The target is the heterocyst frequency control protein PatD from Cyanophyceae.

Target sequence: MNFSAYQQLKIDLQTLATDLTPLQQESGALVRQGQGFLSFWETQLAPLTGEQLPEKIYSAWRSLHTELYRGLRLLNTDLIFLQGSRSPNTQSQKQQQIQARLAQLDQYCTEIIKLGDRLTPEA

Starting nanobody, numbered sequentially along its chain: EVQLVESGGGLVQPGRSLTLSCAASGFTFDFYVTGWYRQAPGKQRELVAAIMLDYIHYADSVKGRFTISRDNAKNSIYLQMNSLRPEDTALYYCAAIDLRTGDTYWGQGTQVTVSS

In silico complex, binder last:
């Protein structure tokens, strides 16, 4: 199973965390970021079934993979609401919530990559 | 096609309660943010409450007073509005936002008027 897609997702999450404020100033940019994460998921991660993983690894991987997909849809939701917010206080609170979610998703990617390292040490 | 039909609006006195309902069809909840927006006369439409999967978001102005819920079997979204205030007076819209395209679909709206 190809774990490199999780490394790319982790990079993209970190990039959004850095660029959140500049992108917020650009019309529609945050919404397009959320769409991009879902498109990446559907093309690169959704096809991964985990059926060739050992049973003891599969359960952990499937749980993290499921939570990552759930979290990306929620991230998209948060980005939509930040893009539509007009109150500076609400924008600041939403930015903090998004940063926390990005950190959580980054952590899920890290844990999945660690599972992959147990199977196929870095090539 | 996406269809959203609201009901439950009306005229009520301050401090009373209303429940809004939205019958939804034409989409799966897995890819849509659903919820309620409102628009008072002369103001911009604003988010009231939204639900995505089991995640719920409220506008600060309604936290603790309003509760959003979803019944997947009935394809319906509800807004329980307690402790209503005159500033809650608005046309309330059910909405569905497609996460993949960013398109927003709206119901026709149901009027809520809070007045003594």
């Amino acid at each position: 199973m190809n774990f490199s897609a999780y490394q790319q997702l982790k990079i993209d999450l970190q990039t959004l965390a850095t660029d959140l404020t500049p992108l917020q100033q650009e019309s529609g940019a945050l919404v397009r970021q959320g769409q991009g994460f879902l498109s990446f998921w559907e093309t690169q991660l959704a096809p991964l079934t985990g059926e060739q993983l050992p049973e003891k690894i599969y359960s952990a991987w499937r749980s993290l993979h499921t939570e990552l997909y759930r979290g990306l849809r929620l991230l998209n939701t948060d980005l939509i609401f930040l893009q539509g917010s007009r109150s500076p206080n609400t924008q600041s609170q939403k930015q903090q919530q998004i940063q926390a979610r990005l950190a959580q998703l980054d952590q899920y990617c890290t844990e999945i990559i660690k599972l992959g390292d147990r199977l196929t040490p870095e090539a | 096609e996406v269809q959203l039909v609201e009901s439950g609006g009306g005229l009520v006195q301050p401090g009373r309660s209303l429940t809004l309902s939205c019958a939804a069809s034409g989409f799966t909840f897995d890819f849509y943010v659903t919820g309620w927006y409102r628009q008072a006369p002369g103001k911009q439409r604003e988010l009231v409450a939204a639900i995505m999967l089991d995640y719920i978001h409220y506008a600060d102005s309604v936290k603790g007073r309003f509760t959003i819920s979803r019944d997947n079997a009935k394809n319906s979204i509800y807004l329980q509005m307690n402790s209503l205030r005159p500033e809650d007076t608005a046309l309330y819209y059910c909405a569905a936002i497609d996460l993949r395209t960013g398109d927003t679909y709206w119901g026709q709206g149901t009027q809520v008027t809070v007045s003594s």

Every structure and binding outcome here comes from computation, and none is measured.

## Round 1: M52 and G102

Were the binder to carry M52→A in CDR2 and G102→A in CDR3, how would it fare against the starting design, our template?

Result: Likely far worse, so the template stays. Binder M52 rests against target R73 and L74, while binder G102 only grazes target V31 and Q35. The variant cannot be placed reliably. Losing methionine's long side chain is a plausible cause, but this round cannot separate the substitutions.

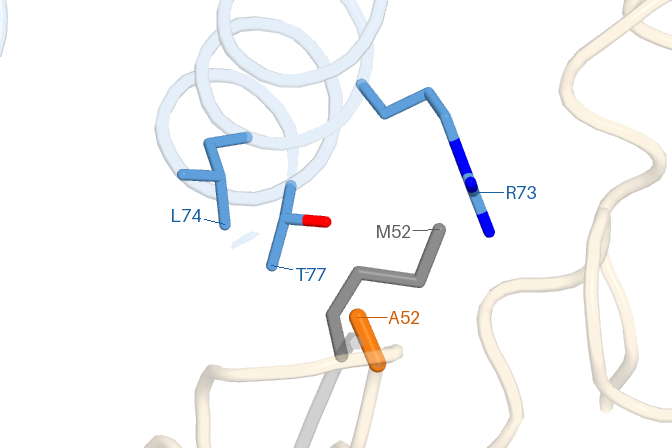
M52→A beside target R73, L74 and T77, with the old side chain gray, the new one orange and target residues blue. Here and below, any dashes link polar atoms that lie close in one sampled model; some don't hold up in repeat predictions, and the text doesn't count them.

## Round 2: L99

What is your call on L99→N in CDR3: keep, cut or indifferent?

Result: Cut; predicted binding worsens sharply. Binder L99 lies against target L38, R73 and N76 and makes a backbone hydrogen bond to N76. With asparagine, no dependable binding arrangement emerges. Although similar in size, a polar amide probably cannot replace leucine's nonpolar surface.

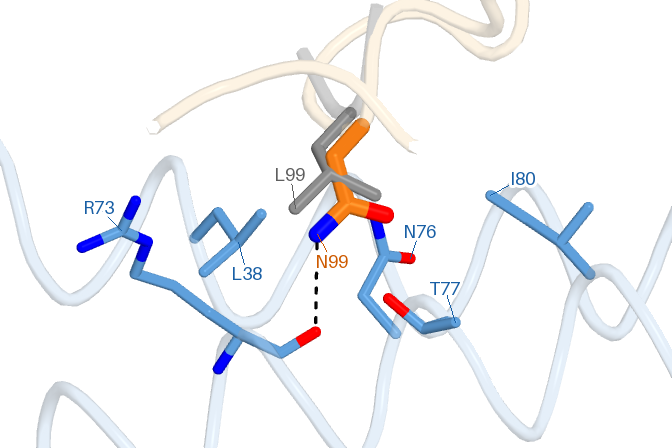
L99→N among target L38, R73, N76, T77 and I80.

## Round 3: F31 and H57

Do F31→N in CDR1 and H57→F in CDR2 weaken or strengthen the binder's grip?

Result: They are predicted to weaken it. Binder F31 brushes target E42 and Y69, whereas N31 has no lasting partner. Binder H57 meets target F81 and hydrogen-bonds to K94, which a phenylalanine side chain cannot do. The binder now sits differently, with F57 against target V31, Q83 and G84. Either substitution could be responsible.

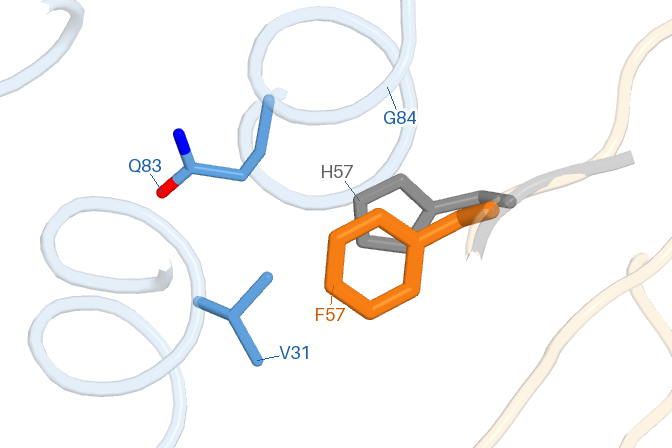
H57→F near target V31, Q83 and G84, with the old binder overlaid on the new pose.

## Round 4: L53

How would a binder with L53→E in CDR2 compare with the template?

Result: Likely worse. Binder L53 leans on target R70 and R73, but glutamate only skims them, and binder M52 loses target L74. An acid might seem a natural partner for arginines, yet their side chains also have hydrocarbon stems, which leucine appears to suit better.

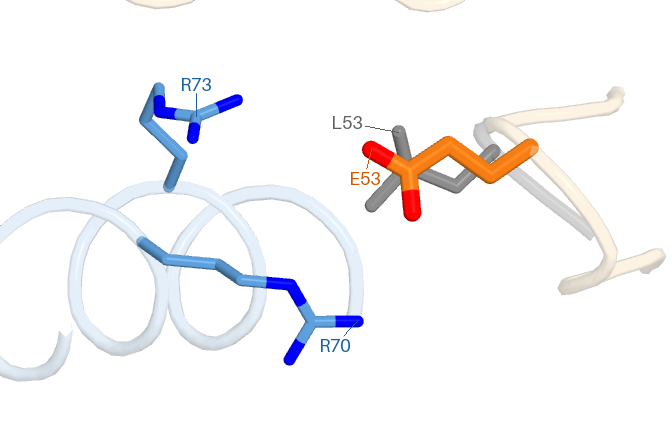
L53→E beside target R70 and R73, with the old binder overlaid on the new pose.

## Round 5: G102 and D103

Keep, cut or indifferent: what would you say to G102→A with D103→K in CDR3?

Result: Keep; predicted binding improves, and both substitutions enter the template. Binder A102 grazes target V31 and Q35 as glycine does, and neither residue at 103 holds a contact. The gains lie elsewhere: binder F31, M52 and L53 reach target R73, T77 and L74, respectively. A stiffer loop or altered charge might help, but the local contacts do not explain the improvement.

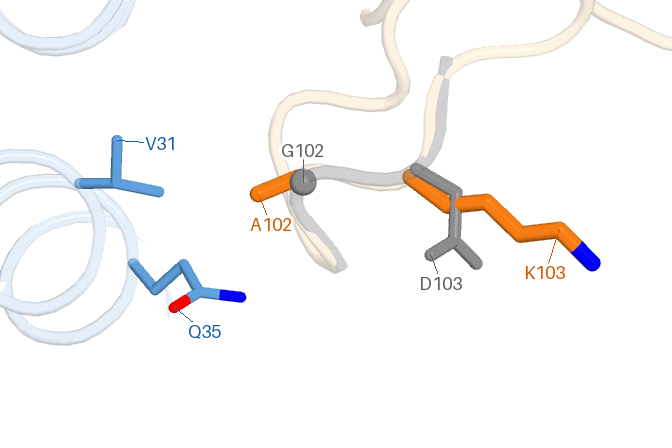
G102→A and D103→K, with target V31 and Q35.

## Round 6: D54 and Y55

Would D54→M with Y55→N in CDR2 loosen or tighten the grip?

Result: The modelled grip is far weaker. In the template, binder D54 forms a salt bridge with target R70, while binder Y55 covers target L74 and T77 and hydrogen-bonds to K94. The variant's placement is uncertain. Losing the charge, the aromatic ring or both may be the reason.

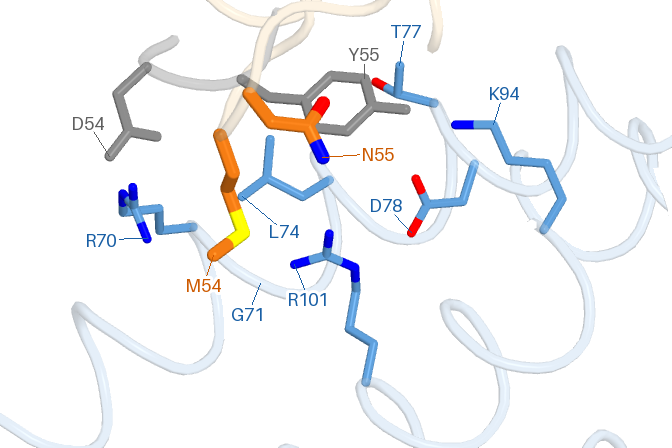
D54→M and Y55→N near target R70, L74, T77 and K94, with the variant overlaid on the template's pose.

## Round 7: D54 and L99

Were the binder to carry D54→E and L99→S, how would it fare?

Result: Likely far worse than the template, with no trustworthy complex to inspect. Glutamate keeps the charge that pairs with target R70 but adds length. Serine removes most of the side chain lying against target L38, R73 and N76. Round 2 makes serine the stronger suspect, without clearing glutamate.

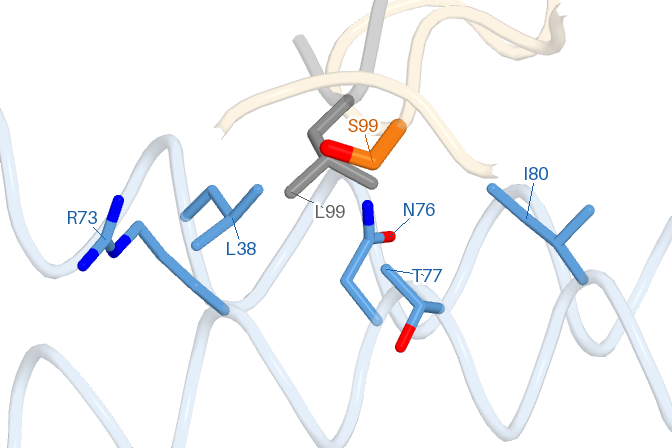
L99→S among target L38, R73, N76, T77 and I80.

## Round 8: D30 and L99

What is your call on D30→Y in CDR1 together with L99→Y?

Result: Cut; binding is expected to worsen greatly. In the template, binder D30 makes a backbone hydrogen bond to target R73, which binder L99 also contacts. The variant finds no convincing position. Tyrosine may be too bulky for leucine's place beside target L38 and N76, though the change at 30 could contribute.

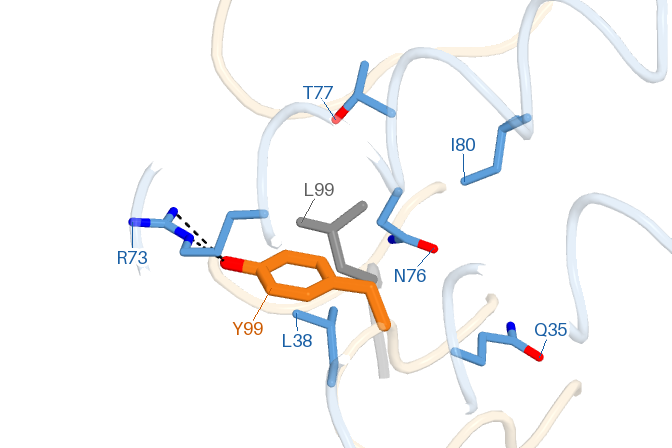
L99→Y among target Q35, L38, R73, N76, T77 and I80.

## Round 9: T101

Does T101→S in CDR3 weaken or strengthen the grip?

Result: Neither; the predicted grip is essentially unchanged, and the template retains T101. Both residues make a backbone hydrogen bond to target Q35, so threonine's extra methyl group seems to matter little.

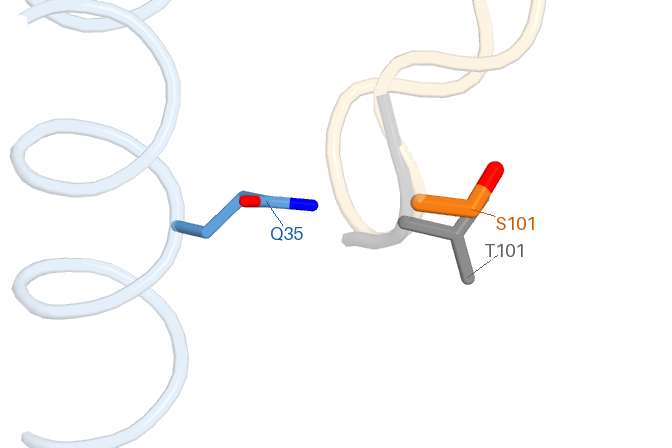
T101→S beside target Q35.

## Round 10: I97

How would I97→V in CDR3 fare relative to the template?

Result: Likely worse. Binder I97 sits against target I80, which valine scarcely reaches. Both side chains are branched and nonpolar, so the loss probably comes from valine being a carbon shorter.

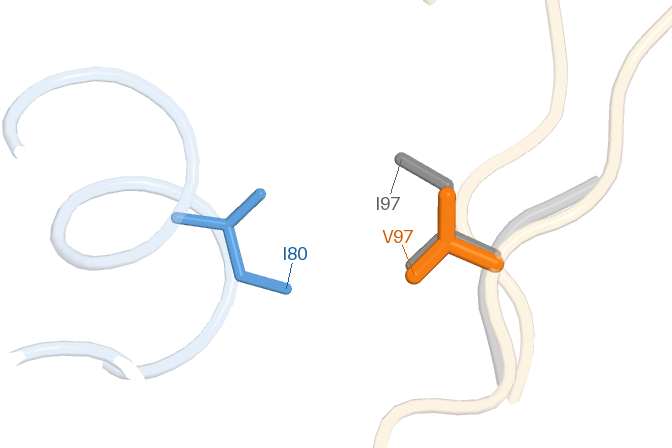
I97→V beside target I80.

## Round 11: V33 and L53

Keep, cut or indifferent: V33→N in CDR1 with L53→Q?

Result: Cut; computed binding falls steeply. Binder V33 contacts target T77 and F81, and binder L53 contacts target R73 and L74. With amides at both positions, the binding mode is unresolved. This surface probably prefers nonpolar partners, although each substitution's share is unknown.

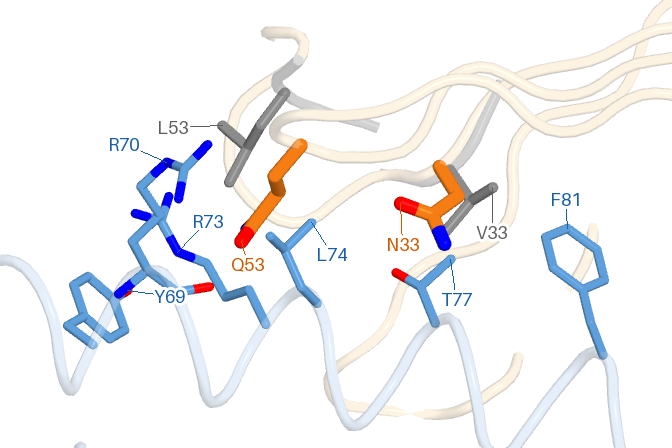
V33→N and L53→Q near target R73, L74, T77 and F81, with the variant overlaid on the template's pose.

## Round 12: V33 and I56

Do V33→I in CDR1 and I56→K in CDR2 weaken or strengthen the grip?

Result: They are predicted to strengthen it, and both join the template. Binder I33 keeps valine's partners, target T77 and F81, while position 56 has no persistent contact before or after. Binder Y55 and R100 lose their packing against target T77 and E42, respectively. Isoleucine may fill its space better, but the contacts offer no clear explanation, and neither substitution can be credited alone.

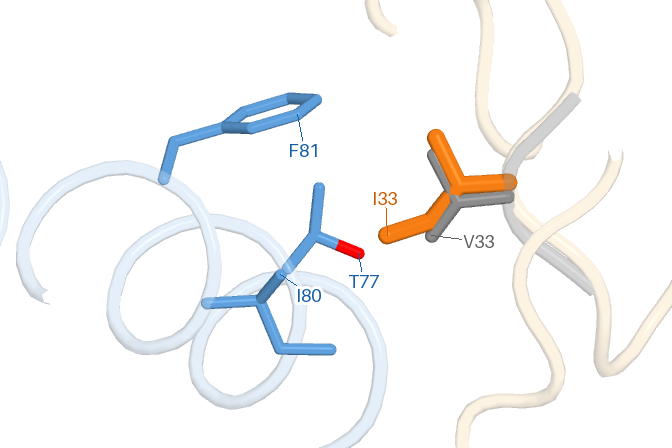
V33→I beside target T77, I80 and F81.

## Round 13: M52

Were the current template to carry M52→A alone, how would it fare?

Result: Likely far worse. Binder M52 spans target R73, L74 and T77, whereas alanine reaches only T77. Binder L53, Y55 and L99 also lose target R70, L74 and L38, respectively. New contacts, from binder I33 to target I80 and binder Y55 to target T77 and F81, do not compensate. Methionine seems to help seat its neighbours, which may also explain round 1.

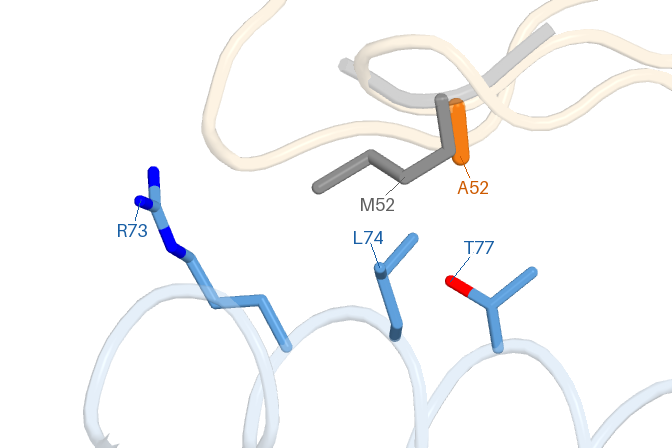
M52→A beside target R73, L74 and T77.

## Round 14: L53 and K103

What is your call on L53→E combined with K103→D?

Result: Cut; predicted binding is much worse. Binder E53 forms a salt bridge with target R73 but gives up leucine's contacts with R70 and L74. Binder F31 loses target Y69 and R73, and binder L99 loses target L38, although binder Y55 gains target T77. Position 103 still has no stable partner, and its role is unclear. Alongside round 4, this suggests that charge is a poor replacement for leucine's packing.

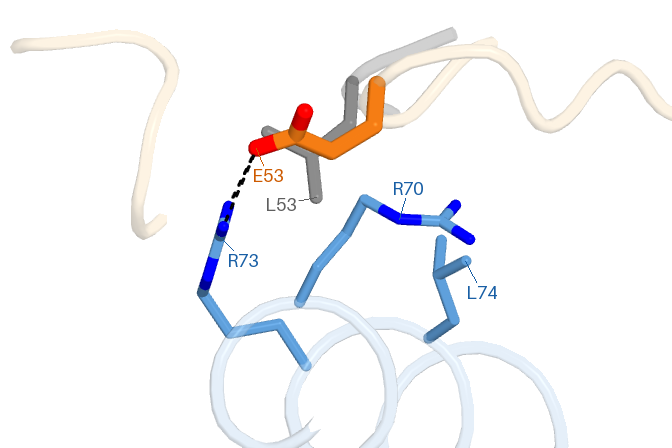
L53→E beside target R70, R73 and L74.

## Round 15: F31

Would F31→M in CDR1 loosen or tighten the grip?

Result: It tightens the modelled grip and is carried forward. In the template, binder F31 lies against target Y69 and R73. Methionine keeps R73 and trades Y69 for L38, while binder H57 regains target F81. A flexible nonpolar chain may fit here more easily than a rigid ring.

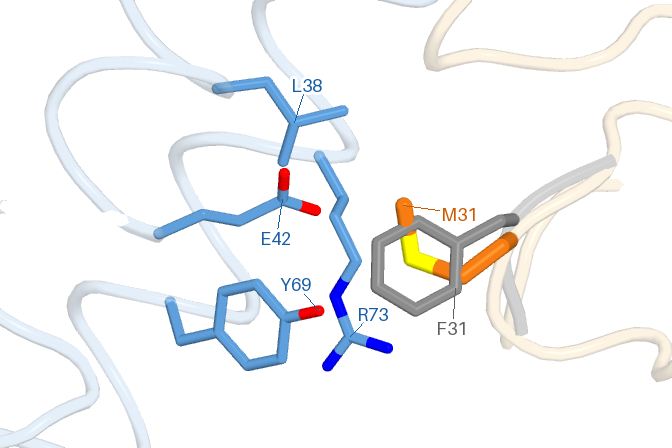
F31→M among target L38, E42, Y69 and R73.

## Round 16: M52 and L53

How would a binder with M52→D and L53→E compare with the template?

Result: Likely far worse, so the template stands. Together, binder M52 and L53 cover target R70, R73, L74 and T77. The acidic pair yields no reliable complex. Despite the nearby arginines, burying these charges beside target L74 is probably costly.

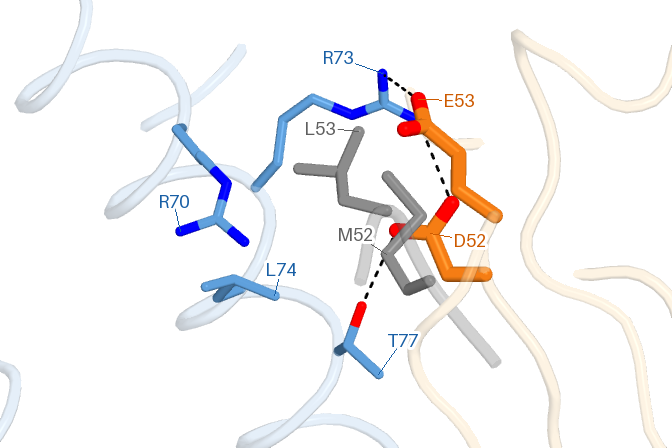
M52→D and L53→E beside target R70, R73, L74 and T77.

## What PatD wants from a binder

The best design overall comes from round 15 and carries F31→M, V33→I, I56→K, G102→A and D103→K. It is predicted to bind far better than the start, with a confidently modelled interface.

Final sequence: EVQLVESGGGLVQPGRSLTLSCAASGFTFDMYITGWYRQAPGKQRELVAAIMLDYKHYADSVKGRFTISRDNAKNSIYLQMNSLRPEDTALYYCAAIDLRTAKTYWGQGTQVTVSS

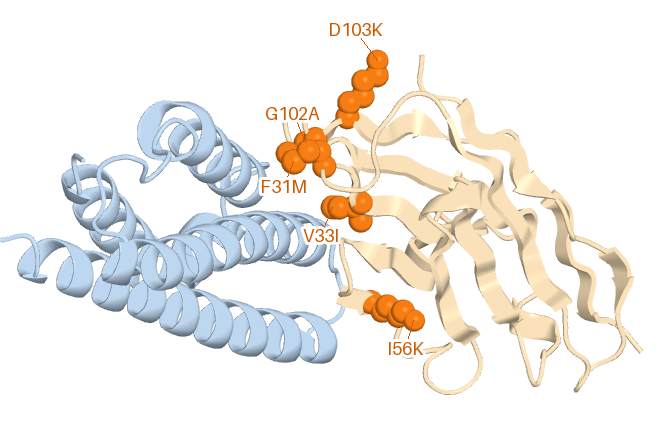
The whole final complex, with the target pale blue, the binder pale orange and side chains that differ from the start as orange spheres.

The predictions favor nonpolar side chains along the target helix running from R70 to F81. Single substitutions give the clearest support: on the binder, a long methionine at 52, leucines at 53 and 99, isoleucine at 97 and a flexible methionine at 31. Binder I33, over target T77 and F81, fits this pattern, though it is favored only as part of a pair, as are K56, A102 and K103. Binder L47 and A50 also meet target F81 but go untested.

Around this core, the favored design keeps polar links. Binder D54 and R100 form salt bridges with target R70 and E42, respectively. Binder Y55 and H57 hydrogen-bond to target K94, and binder Q44 to target R86. Backbone hydrogen bonds join binder D30 to target R73, and binder R100 and T101 to target Q35, with serine serving about as well at 101.

The predictions argue against shortening binder residues 52 or 97, making 99 polar, or placing an acid at 53 simply because arginines are near. At the centre of this site, they favor treating target R73 as a surface to cover with nonpolar side chains.